Fitting a Helical Minibinder to a Family I36 Peptidase Inhibitor

The surface that this binder covers is a patch of strands and adjoining loops on a protein of peptidase inhibitor family I36. It combines nonpolar leucine and valine side chains with loops rich in glycine and serine, and it includes an acidic glutamate. The binder is a helical miniprotein of 71 residues. All the structures and changes in binding described here come from computation, not from experiment.

Target sequence: MFIPRTKIRGAATAAAMAATLIGLGAGTAGAADWPPLQEGGYLYAGSNGSGTVTAVDLDDLGTCHTPSRASLSIQIVSGSRSVVVYSGAGCTGASWASGSLAQSNLPWAALSYRVVPA

Starting binder sequence: SQLEEEIRKIREELVKEMLRLSKNSEKGKAFFQKVVDKVTEYYKKNPYEISPELLEILKKDREELKKLLAQ

Backbone model:
Amino acid sequence: MFIPRTKIRGAATAAAMAATLIGLGAGTAGAADWPPLQEGGYLYAGSNGSGTVTAVDLDDLGTCHTPSRASLSIQIVSGSRSVVVYSGAGCTGASWASGSLAQSNLPWAALSYRVVPA
Amino acid sequence: SQLEEEIRKIREELVKEMLRLSKNSEKGKAFFQKVVDKVTEYYKKNPYEISPELLEILKKDREELKKLLAQ
């Protein structure tokens, strides 16, 4: 009956967390300067909601998307949908699920994603 | 389950009302950010999102929202 958020334990692997390459020196310049929260899912090329944005079609369930740019952070306001991001293209590799209401830097650079029910 | 249904309903209600309020007030924007941060922090510690603890968090947020709206 209880449905865990998809693969969140796996996505927090020590190897993925050891890659602090983005959030350390370069990412700290914009602390607390996230874009305003708005309905929808938004993947950002930079940390803390910075850089080029990929607007996620939250109604497109299950389809794997591999954008041209990796994503380093997410904002999602949905109530009913979650985004699962993957470290590899084509939804391969490590995975991490955002939940339906989140603002967070990703545990690693995400190359692909899909939308699932929250 | 009844727990899953209740969490879903409260979460959807909160999102709708917080989005509306944040368009109209700085207090609404601040409250919205606070809720998102709290829920984000919960999921970092609790990878299984369906729990009585999450329900209580969301119920408290709903009560705080009601107080904010009554001002």
């Amino acid at each position: 009956m209880f449905i865990p958020r998809t693969k969140i334990r796996g996505a927090a692997t020590a190897a993925a967390m050891a890659a602090t390459l983005i959030g350390l020196g370069a990412g700290t310049a914009g602390a607390a300067d996230w874009p305003p929260l708005q309905e929808g899912g938004y993947l950002y090329a930079g940390s803390n909601g910075s850089g080029t944005v990929t607007a996620v079609d939250l109604d497109d369930l299950g389809t794997c998307h591999t954008p041209s740019r990796a994503s380093l952070s997410i904002q999602i306001v949905s109530g009913s949908r979650s985004v699962v991001v993957y470290s590899g293209a084509g939804c391969t590799g490590a995975s991490w699920a955002s939940g339906s209401l989140a603002q967070s830097n990703l545990p690693w650079a995400a190359l692909s994603y899909r939308v699932v029910p929250a | 389950s009844q727990l899953e249904e209740e969490i879903r309903k409260i979460r959807e209600e909160l999102v709708k009302e917080m989005l509306r309020l944040s368009k109209n007030s700085e207090k609404g924007k601040a409250f919205f950010q606070k809720v998102v941060d709290k829920v984000t922090e919960y999921y970092k510690k609790n990878p299984y999102e369906i729990s009585p603890e999450l329900l209580e968090i969301l119920k408290k947020d709903r009560e705080e929202l009601k107080k904010l709206l009554a001002q």

At the outset, Arg11 in the binder's first helix forms hydrogen bonds with target Ser100 and the backbone of target Gly79, while binder Val15 and Leu19 rest on target Val77. In the second helix, Phe32, Val36 and Val39 cover a surface that includes target Leu37 and Leu101, and binder Thr40 is hydrogen-bonded to the backbone of target Gln103. Each trial mutates the best design so far, called the parent, and is compared with it. Residues belong to the binder unless identified as the target's.

Trial 1 makes Tyr43→Trp + Glu49→Gln, in the second helix and the loop after it, where neither original residue keeps contact with the target. The pair is predicted to weaken binding and is dropped. The new side chains find no lasting partner either, so the contacts do not explain the loss.

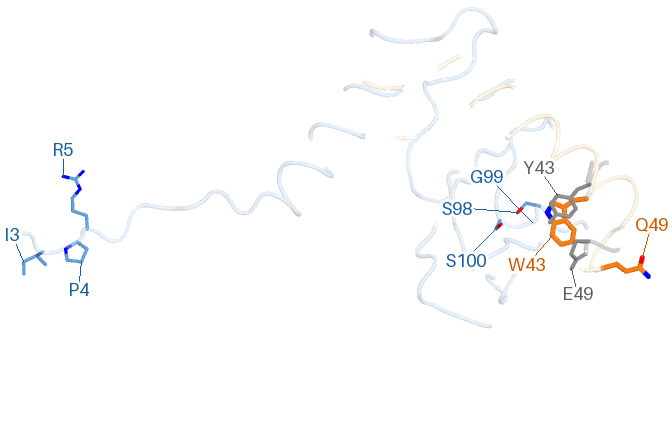
Tyr43→Trp + Glu49→Gln, with old side chains in gray, new ones in orange, and target residues including Arg5, Gly99 and Ser100 in blue. The close-ups each come from a single predicted structure, whose polar contacts are dashed; only those that persist from model to model count as bonds in the text.

In trial 2, Glu4→Met replaces a first-helix residue that does not engage the target. Predicted binding is essentially unchanged, and the parent stays. The binder shifts and Arg11 gains a hydrogen bond to the backbone of target Ala118, but the methionine itself remains unengaged.

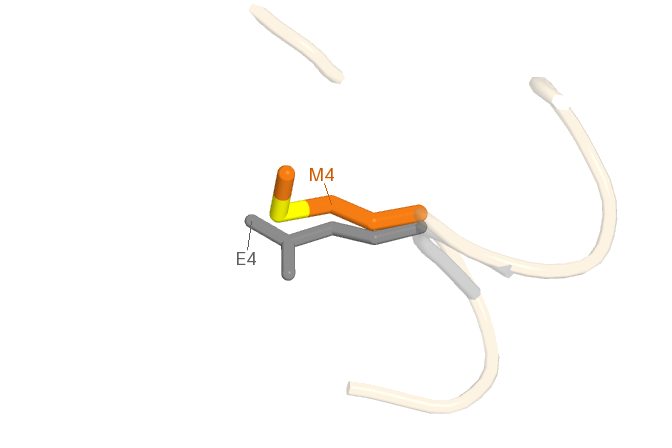
Glu4→Met, with the old binder laid onto the new pose and no target residue near enough to draw.

Trial 3 alters two loop residues with Ser1→Ile + Pro47→Leu. The serine has no regular partner on the target, and the proline only grazes target Arg9. The calculation strongly disfavors this variant, which is discarded. It cannot be placed reliably on the target, so its contacts are unknown. Proline restricts the backbone and may help shape its loop, but a later replacement at this position argues against a strict need for it.

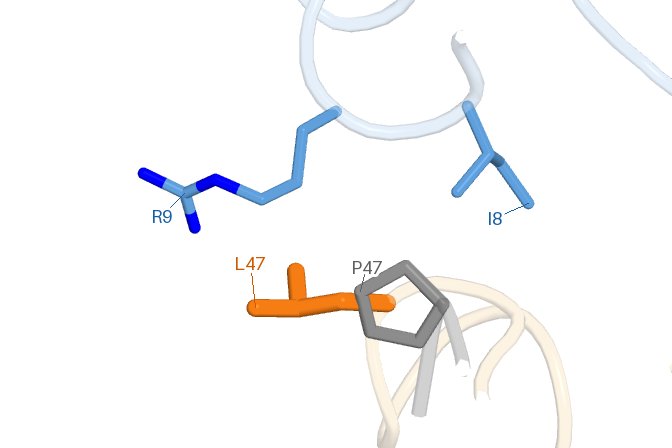
Pro47→Leu beside target Ile8 and Arg9, with the variant laid onto the parent's pose.

Trial 4 combines Ser1→Glu + Asp37→Ile, changing the same terminal serine and a second-helix aspartate that brushes target Gln103. The variant comes out behind in the prediction and is not kept. The binder moves, and neither new residue holds a contact. Losing a polar group beside the glutamine may matter, although the two mutations cannot be judged separately.

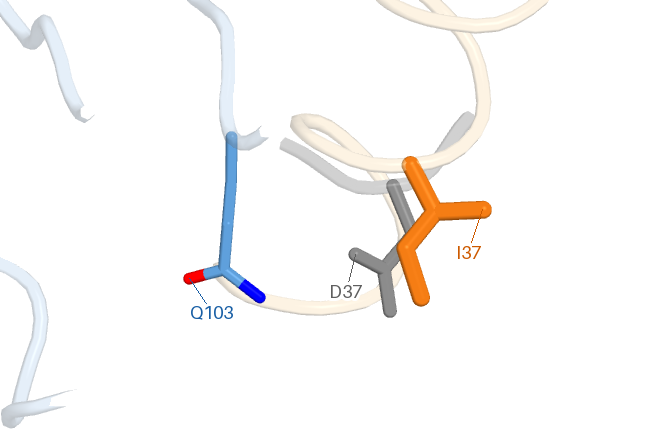
Asp37→Ile with target Gln103.

Trial 5 tests Lys9→Arg + Glu53→Ala, at positions in the first and third helices that lie outside the interface. The calculation has no real preference, so the starting design remains the parent. Both replacements also stay off the target, which probably explains the indifference.

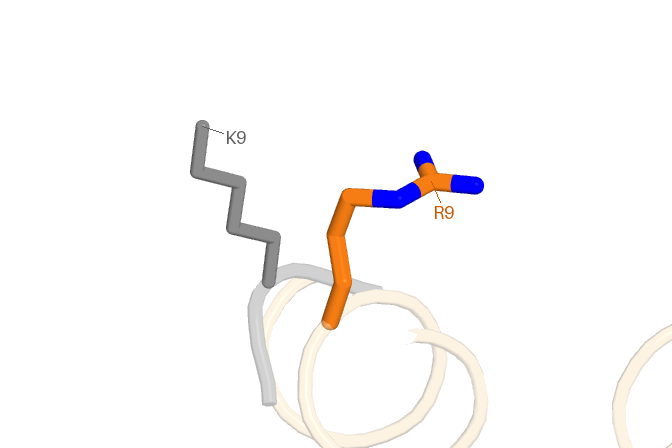
Lys9→Arg, with no target residue close enough to show.

Trial 6 makes the single mutation Ser51→Leu, at a loop position with no stable target contact. It is predicted to strengthen binding, and the variant becomes the parent. Leu51 does not settle against the target, though Arg11 gains a hydrogen bond to the backbone of target Ala118. That bond also appeared without benefit in trial 2, so it is a doubtful explanation. The leucine may act indirectly, perhaps by steadying the binder's own loop.

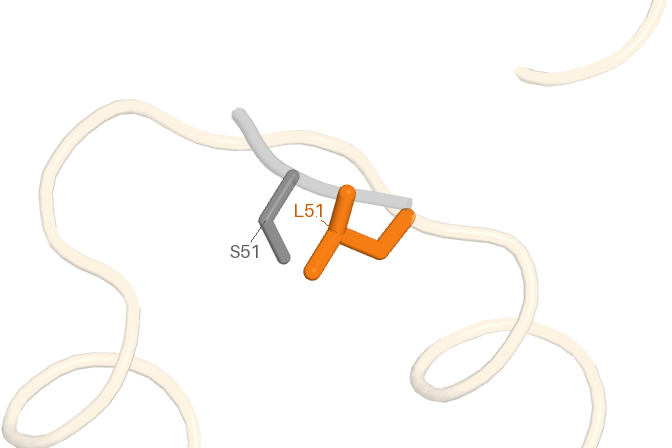
Ser51→Leu, with no target residue within drawing distance.

In trial 7, Glu12→Ile + Val39→Leu changes a first-helix residue lying against target Gly79 and a second-helix residue lying against target Leu101. The variant comes out about level with the parent and is set aside. Ile12 reaches target Ser80 as well as Gly79, and Leu39 keeps the valine's partner. Extra nonpolar bulk at these two sites seems to add little.

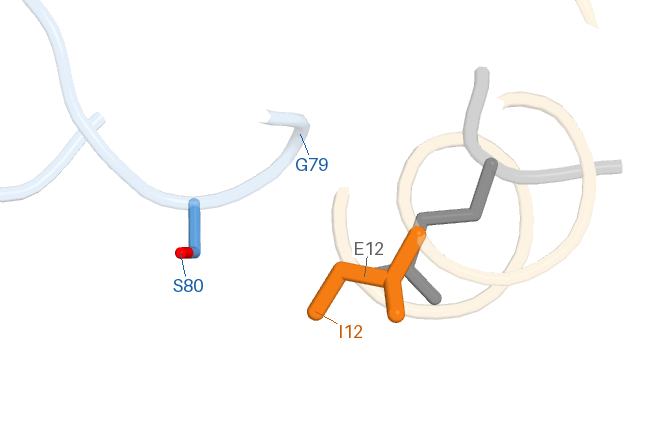
Glu12→Ile with target Gly79 and Ser80.

Trial 8 introduces Phe32→Leu + Val39→Ala in the second helix. In the parent, the phenylalanine touches target Leu37 and Val77, and the valine touches target Leu101. This variant is expected to be a much stronger binder, and both mutations are carried forward.

Leu32 retains target Leu37 but lets go of target Val77, while Ala39 still meets target Leu101. The binder shifts, bringing Val15 against target Gly79, as Arg11 loses its packing against target Ser100 and Leu19 leaves target Gln38. Smaller side chains plausibly let the helices settle into a more comfortable fit while keeping nonpolar contact with the target's leucines. Neither mutation can be credited alone.

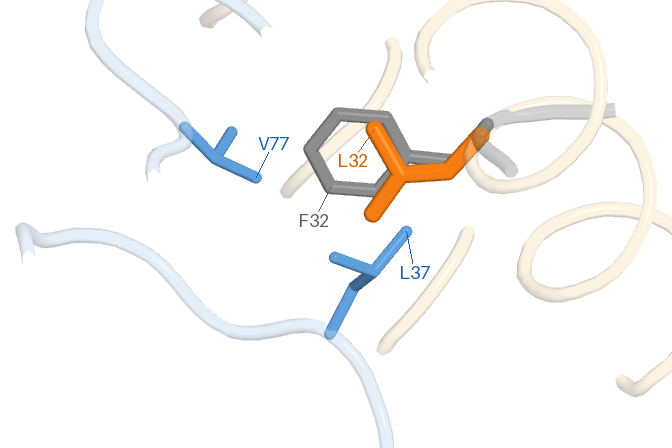
Phe32→Leu with target Leu37 and Val77, the old binder laid onto the new pose.

Trial 9 makes Leu19→Val + Ala39→His. The first-helix leucine contacts target Glu39 and Val77, and the alanine contacts target Leu101. The pair is predicted to boost binding and passes into the parent. Val19 touches only target Glu39, His39 stays against target Leu101, and another shift restores the packing of Arg11 against target Ser100. Since histidine is larger than alanine, binder position 39 evidently need not be small. The gain may instead reflect how the two changes together seat the helices.

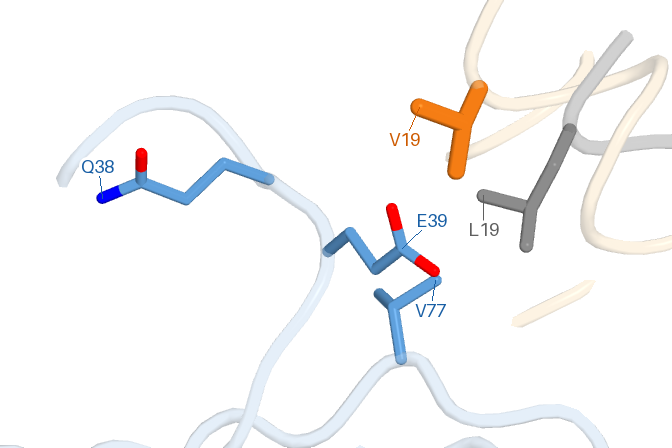
Leu19→Val with target Gln38, Glu39 and Val77.

Trial 10 applies Lys44→Arg + Ile57→Met. The lysine, in the second helix, lightly touches target Arg9 and Ser104, whereas the third-helix isoleucine has no lasting contact. The prediction hardly moves, and the parent is retained. Neither new residue engages the target, although Tyr43 now meets target Ala97. The lysine's glancing contacts appear dispensable.

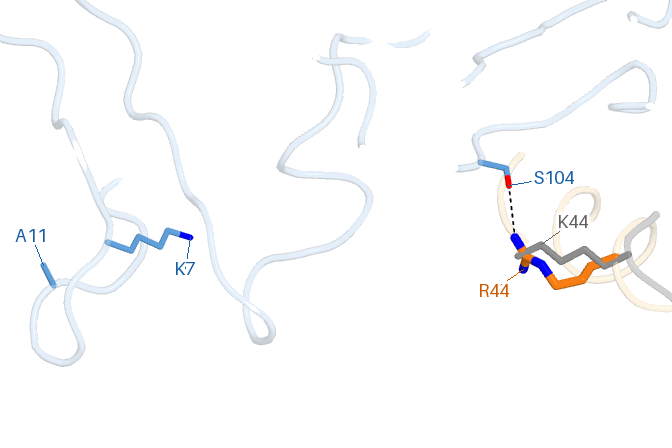
Lys44→Arg with target Lys7, Ala11 and Ser104.

In trial 11, Ile7→Val + Glu49→Arg changes a first-helix residue and a loop residue, neither in regular contact with the target. Binding is expected to stay about the same, so neither is adopted. Arg49 just reaches target Ala118, and Tyr43 again meets target Ala97. Even a charge reversal is tolerated here, presumably because it lies at the fringe of the site.

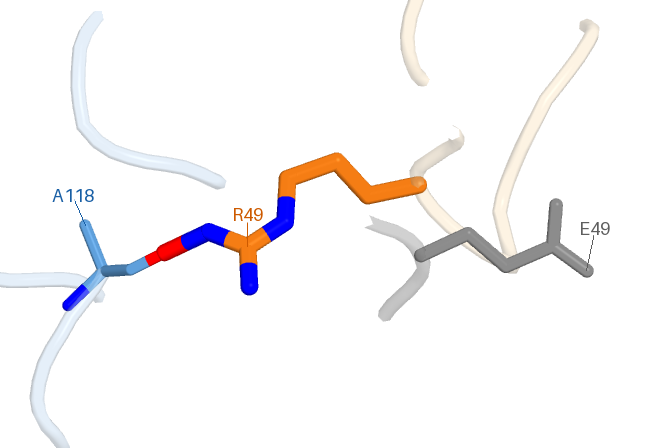
Glu49→Arg with target Ala118.

Trial 12 pairs Lys16→Arg + Leu54→Tyr, in the first and third helices, where the original side chains hold no target contact. The calculation rates variant and parent alike, and the parent stands. Arg16 stays unengaged, and Tyr54 skims target Ser100, probably too lightly to bury much of its ring.

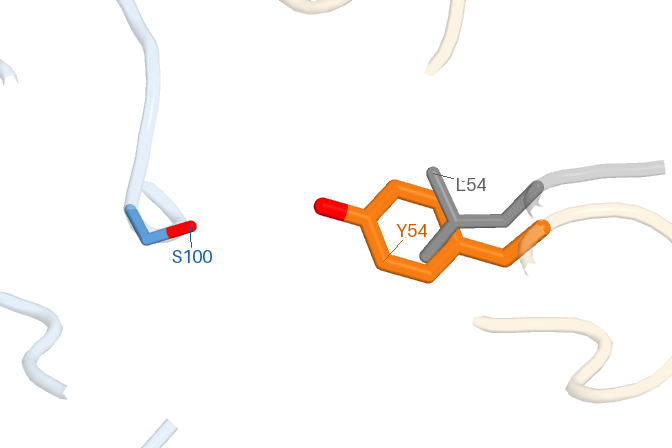
Leu54→Tyr with target Ser100.

Trial 13 makes Lys44→Glu + Pro47→Phe. The lysine grazes target Arg9 and Ser104, while the proline has no persistent contact in this parent. The predicted effect is neutral, and the mutations are left behind. Glu44 brushes target Ser104, and Phe47 finds no partner. Proline is thus replaceable in this setting, and the loss in trial 3 could reflect the particular replacement, the accompanying mutation or the earlier parent.

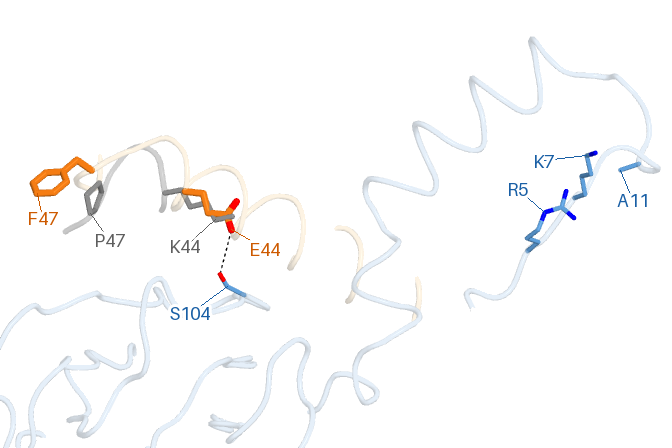
Lys44→Glu + Pro47→Phe with target Arg5, Lys7, Ala11 and Ser104.

Trial 14 tests Arg11→Asn + Thr40→Val. The arginine lies along target Gly79, Ser100 and Leu101, hydrogen-bonding to the glycine's backbone and to the serine, and the threonine bonds to the backbone of target Gln103. The mutations are predicted to diminish binding greatly and are rejected.

The binder takes up a different pose, with Asn11 bonded to the backbone of target Thr20 and touching target Leu21, and Val40 against target Ala26 and Ala31. Asparagine lacks arginine's reach, and valine resembles threonine in shape but has no hydroxyl. Together the changes probably remove the polar anchors that position the two helices.

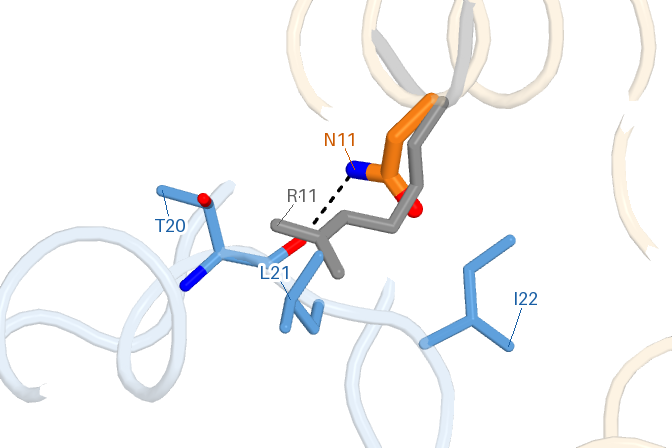
Arg11→Asn with target Thr20, Leu21 and Ile22, the old binder laid onto the new pose.

In trial 15, Val19→Gly removes the side chain that rests on target Glu39. The variant roughly ties with the parent in the prediction, and valine is kept. Gly19 makes no lasting contact, but Val15 picks up target Glu39 and Val77 while leaving target Leu101, and Arg11 loses its hydrogen bond to target Ser100. Val15, a helical turn away, may be compensating for the missing side chain.

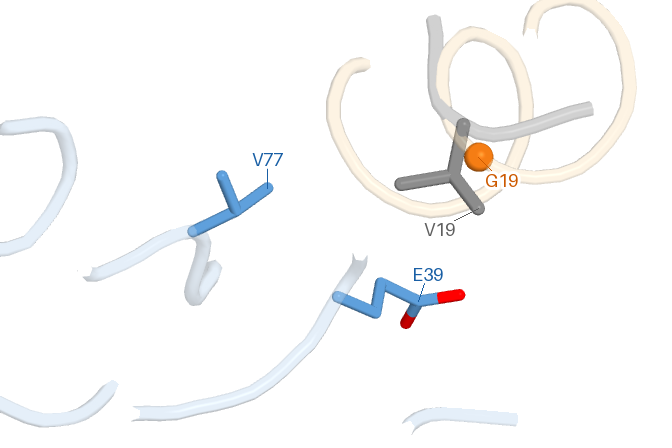
Val19→Gly with target Glu39 and Val77.

Trial 16 makes Arg20→Lys at a first-helix position that does not engage the target. No appreciable change in binding is predicted, and the parent continues. Lysine preserves the positive charge and likewise stays out of the interface, so the target probably encounters much the same surface.

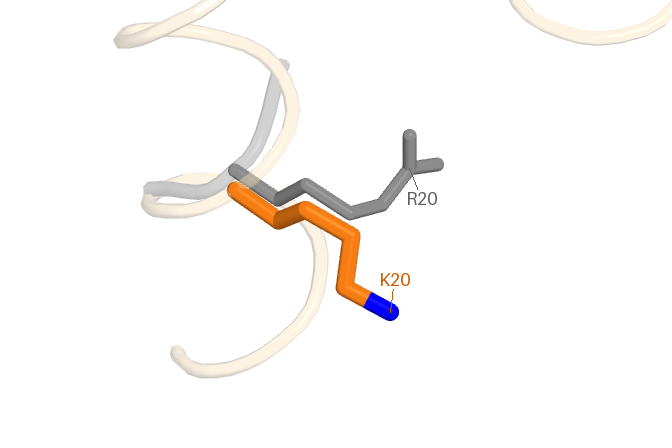
Arg20→Lys, with no target residue near enough to appear.

Trial 17 combines Val15→Glu + Lys44→Leu. The valine sits against target Ser78, Gly79 and Leu101, and the lysine lightly touches target Arg9 and Ser104. The variant falls far behind in the prediction and is discarded. Glu15 contacts target Val77, Ser78 and Gly79, but brings its negative charge close to target Glu39. Arg11 loses its bond to the backbone of target Gly79, and Leu44 has no steady partner. Because other replacements at position 44 were tolerated, charge repulsion and the cost of partly burying Glu15 are the likelier causes, though that mutation is not tested alone.

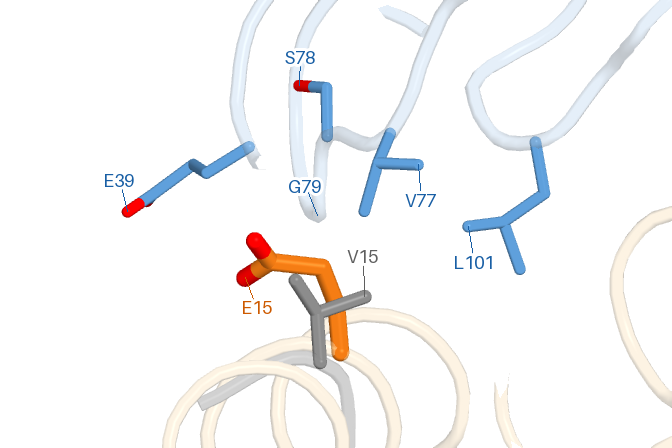
Val15→Glu with target Glu39, Val77, Ser78, Gly79 and Leu101.

Trial 18 introduces Arg11→Val + Thr40→Arg, replacing the arginine bonded to target Gly79 and Ser100 and the threonine bonded to target Gln103. The result is expected to be a far weaker binder, and the parent is kept. In a shifted pose, Val11 touches target Phe2, while Arg40 only grazes target Gly30 and Gln103. Lys23 gains a salt bridge to target Glu39, but Glu12, His39 and Tyr43 lose their respective contacts with target Ser80, Leu101 and Gly99. As in trial 14, new contacts apparently cannot make up for the original hydrogen bonds and the fit they support.

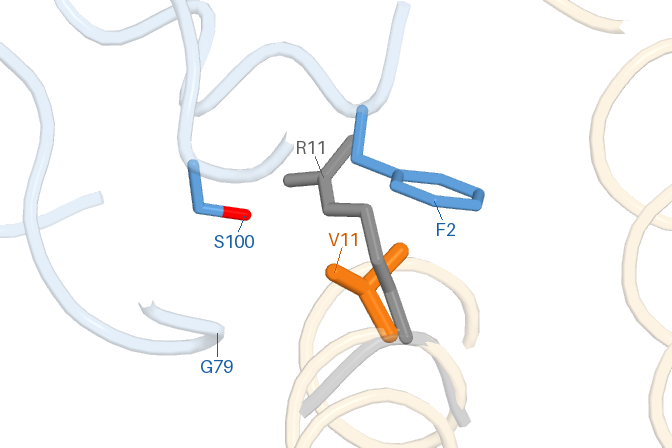
Arg11→Val with target Phe2, Gly79 and Ser100, the old binder laid onto the new pose.

The best design overall is the parent established in trial 9. It differs from the start by Leu19→Val + Phe32→Leu + Val39→His + Ser51→Leu and is predicted to bind much more strongly, with a confidently modelled interface.

Final binder sequence: SQLEEEIRKIREELVKEMVRLSKNSEKGKAFLQKVVDKHTEYYKKNPYEILPELLEILKKDREELKKLLAQ

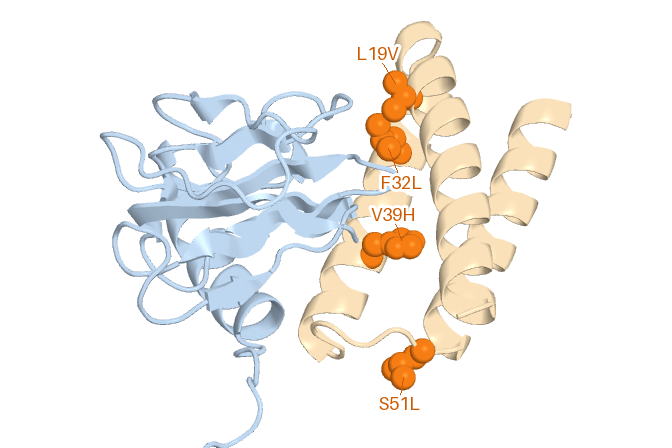
The final complex, with the target in pale blue, the binder in pale orange, and side chains that differ from the start as orange spheres.

Against this target, the predictions favor two helices that each combine a polar anchor with compact packing. Position 11 suits a long hydrogen-bond donor, arginine, reaching target Ser100 and the backbone of target Gly79. Position 40 suits threonine, whose hydroxyl can bond to the backbone of target Gln103. These anchors were only changed together, so their separate contributions are unknown. Val15 provides a small nonpolar surface against target Ser78, Gly79 and Leu101, while Val36, never varied, covers target Leu37 and Leu101 through Gln103.

Around this center, the favored combination has leucine at 32 against target Leu37, histidine at 39 against target Leu101, and a small residue at 19, although position 39 accommodates several sizes. Leucine at loop position 51 is favored without a direct contact. Glu12, Gln33, Tyr43 and Tyr48 complete the modelled interface. The predictions argue against replacing both anchors or putting a negative charge at position 15 near target Glu39, and they offer little reward for adding glancing contacts at the rim.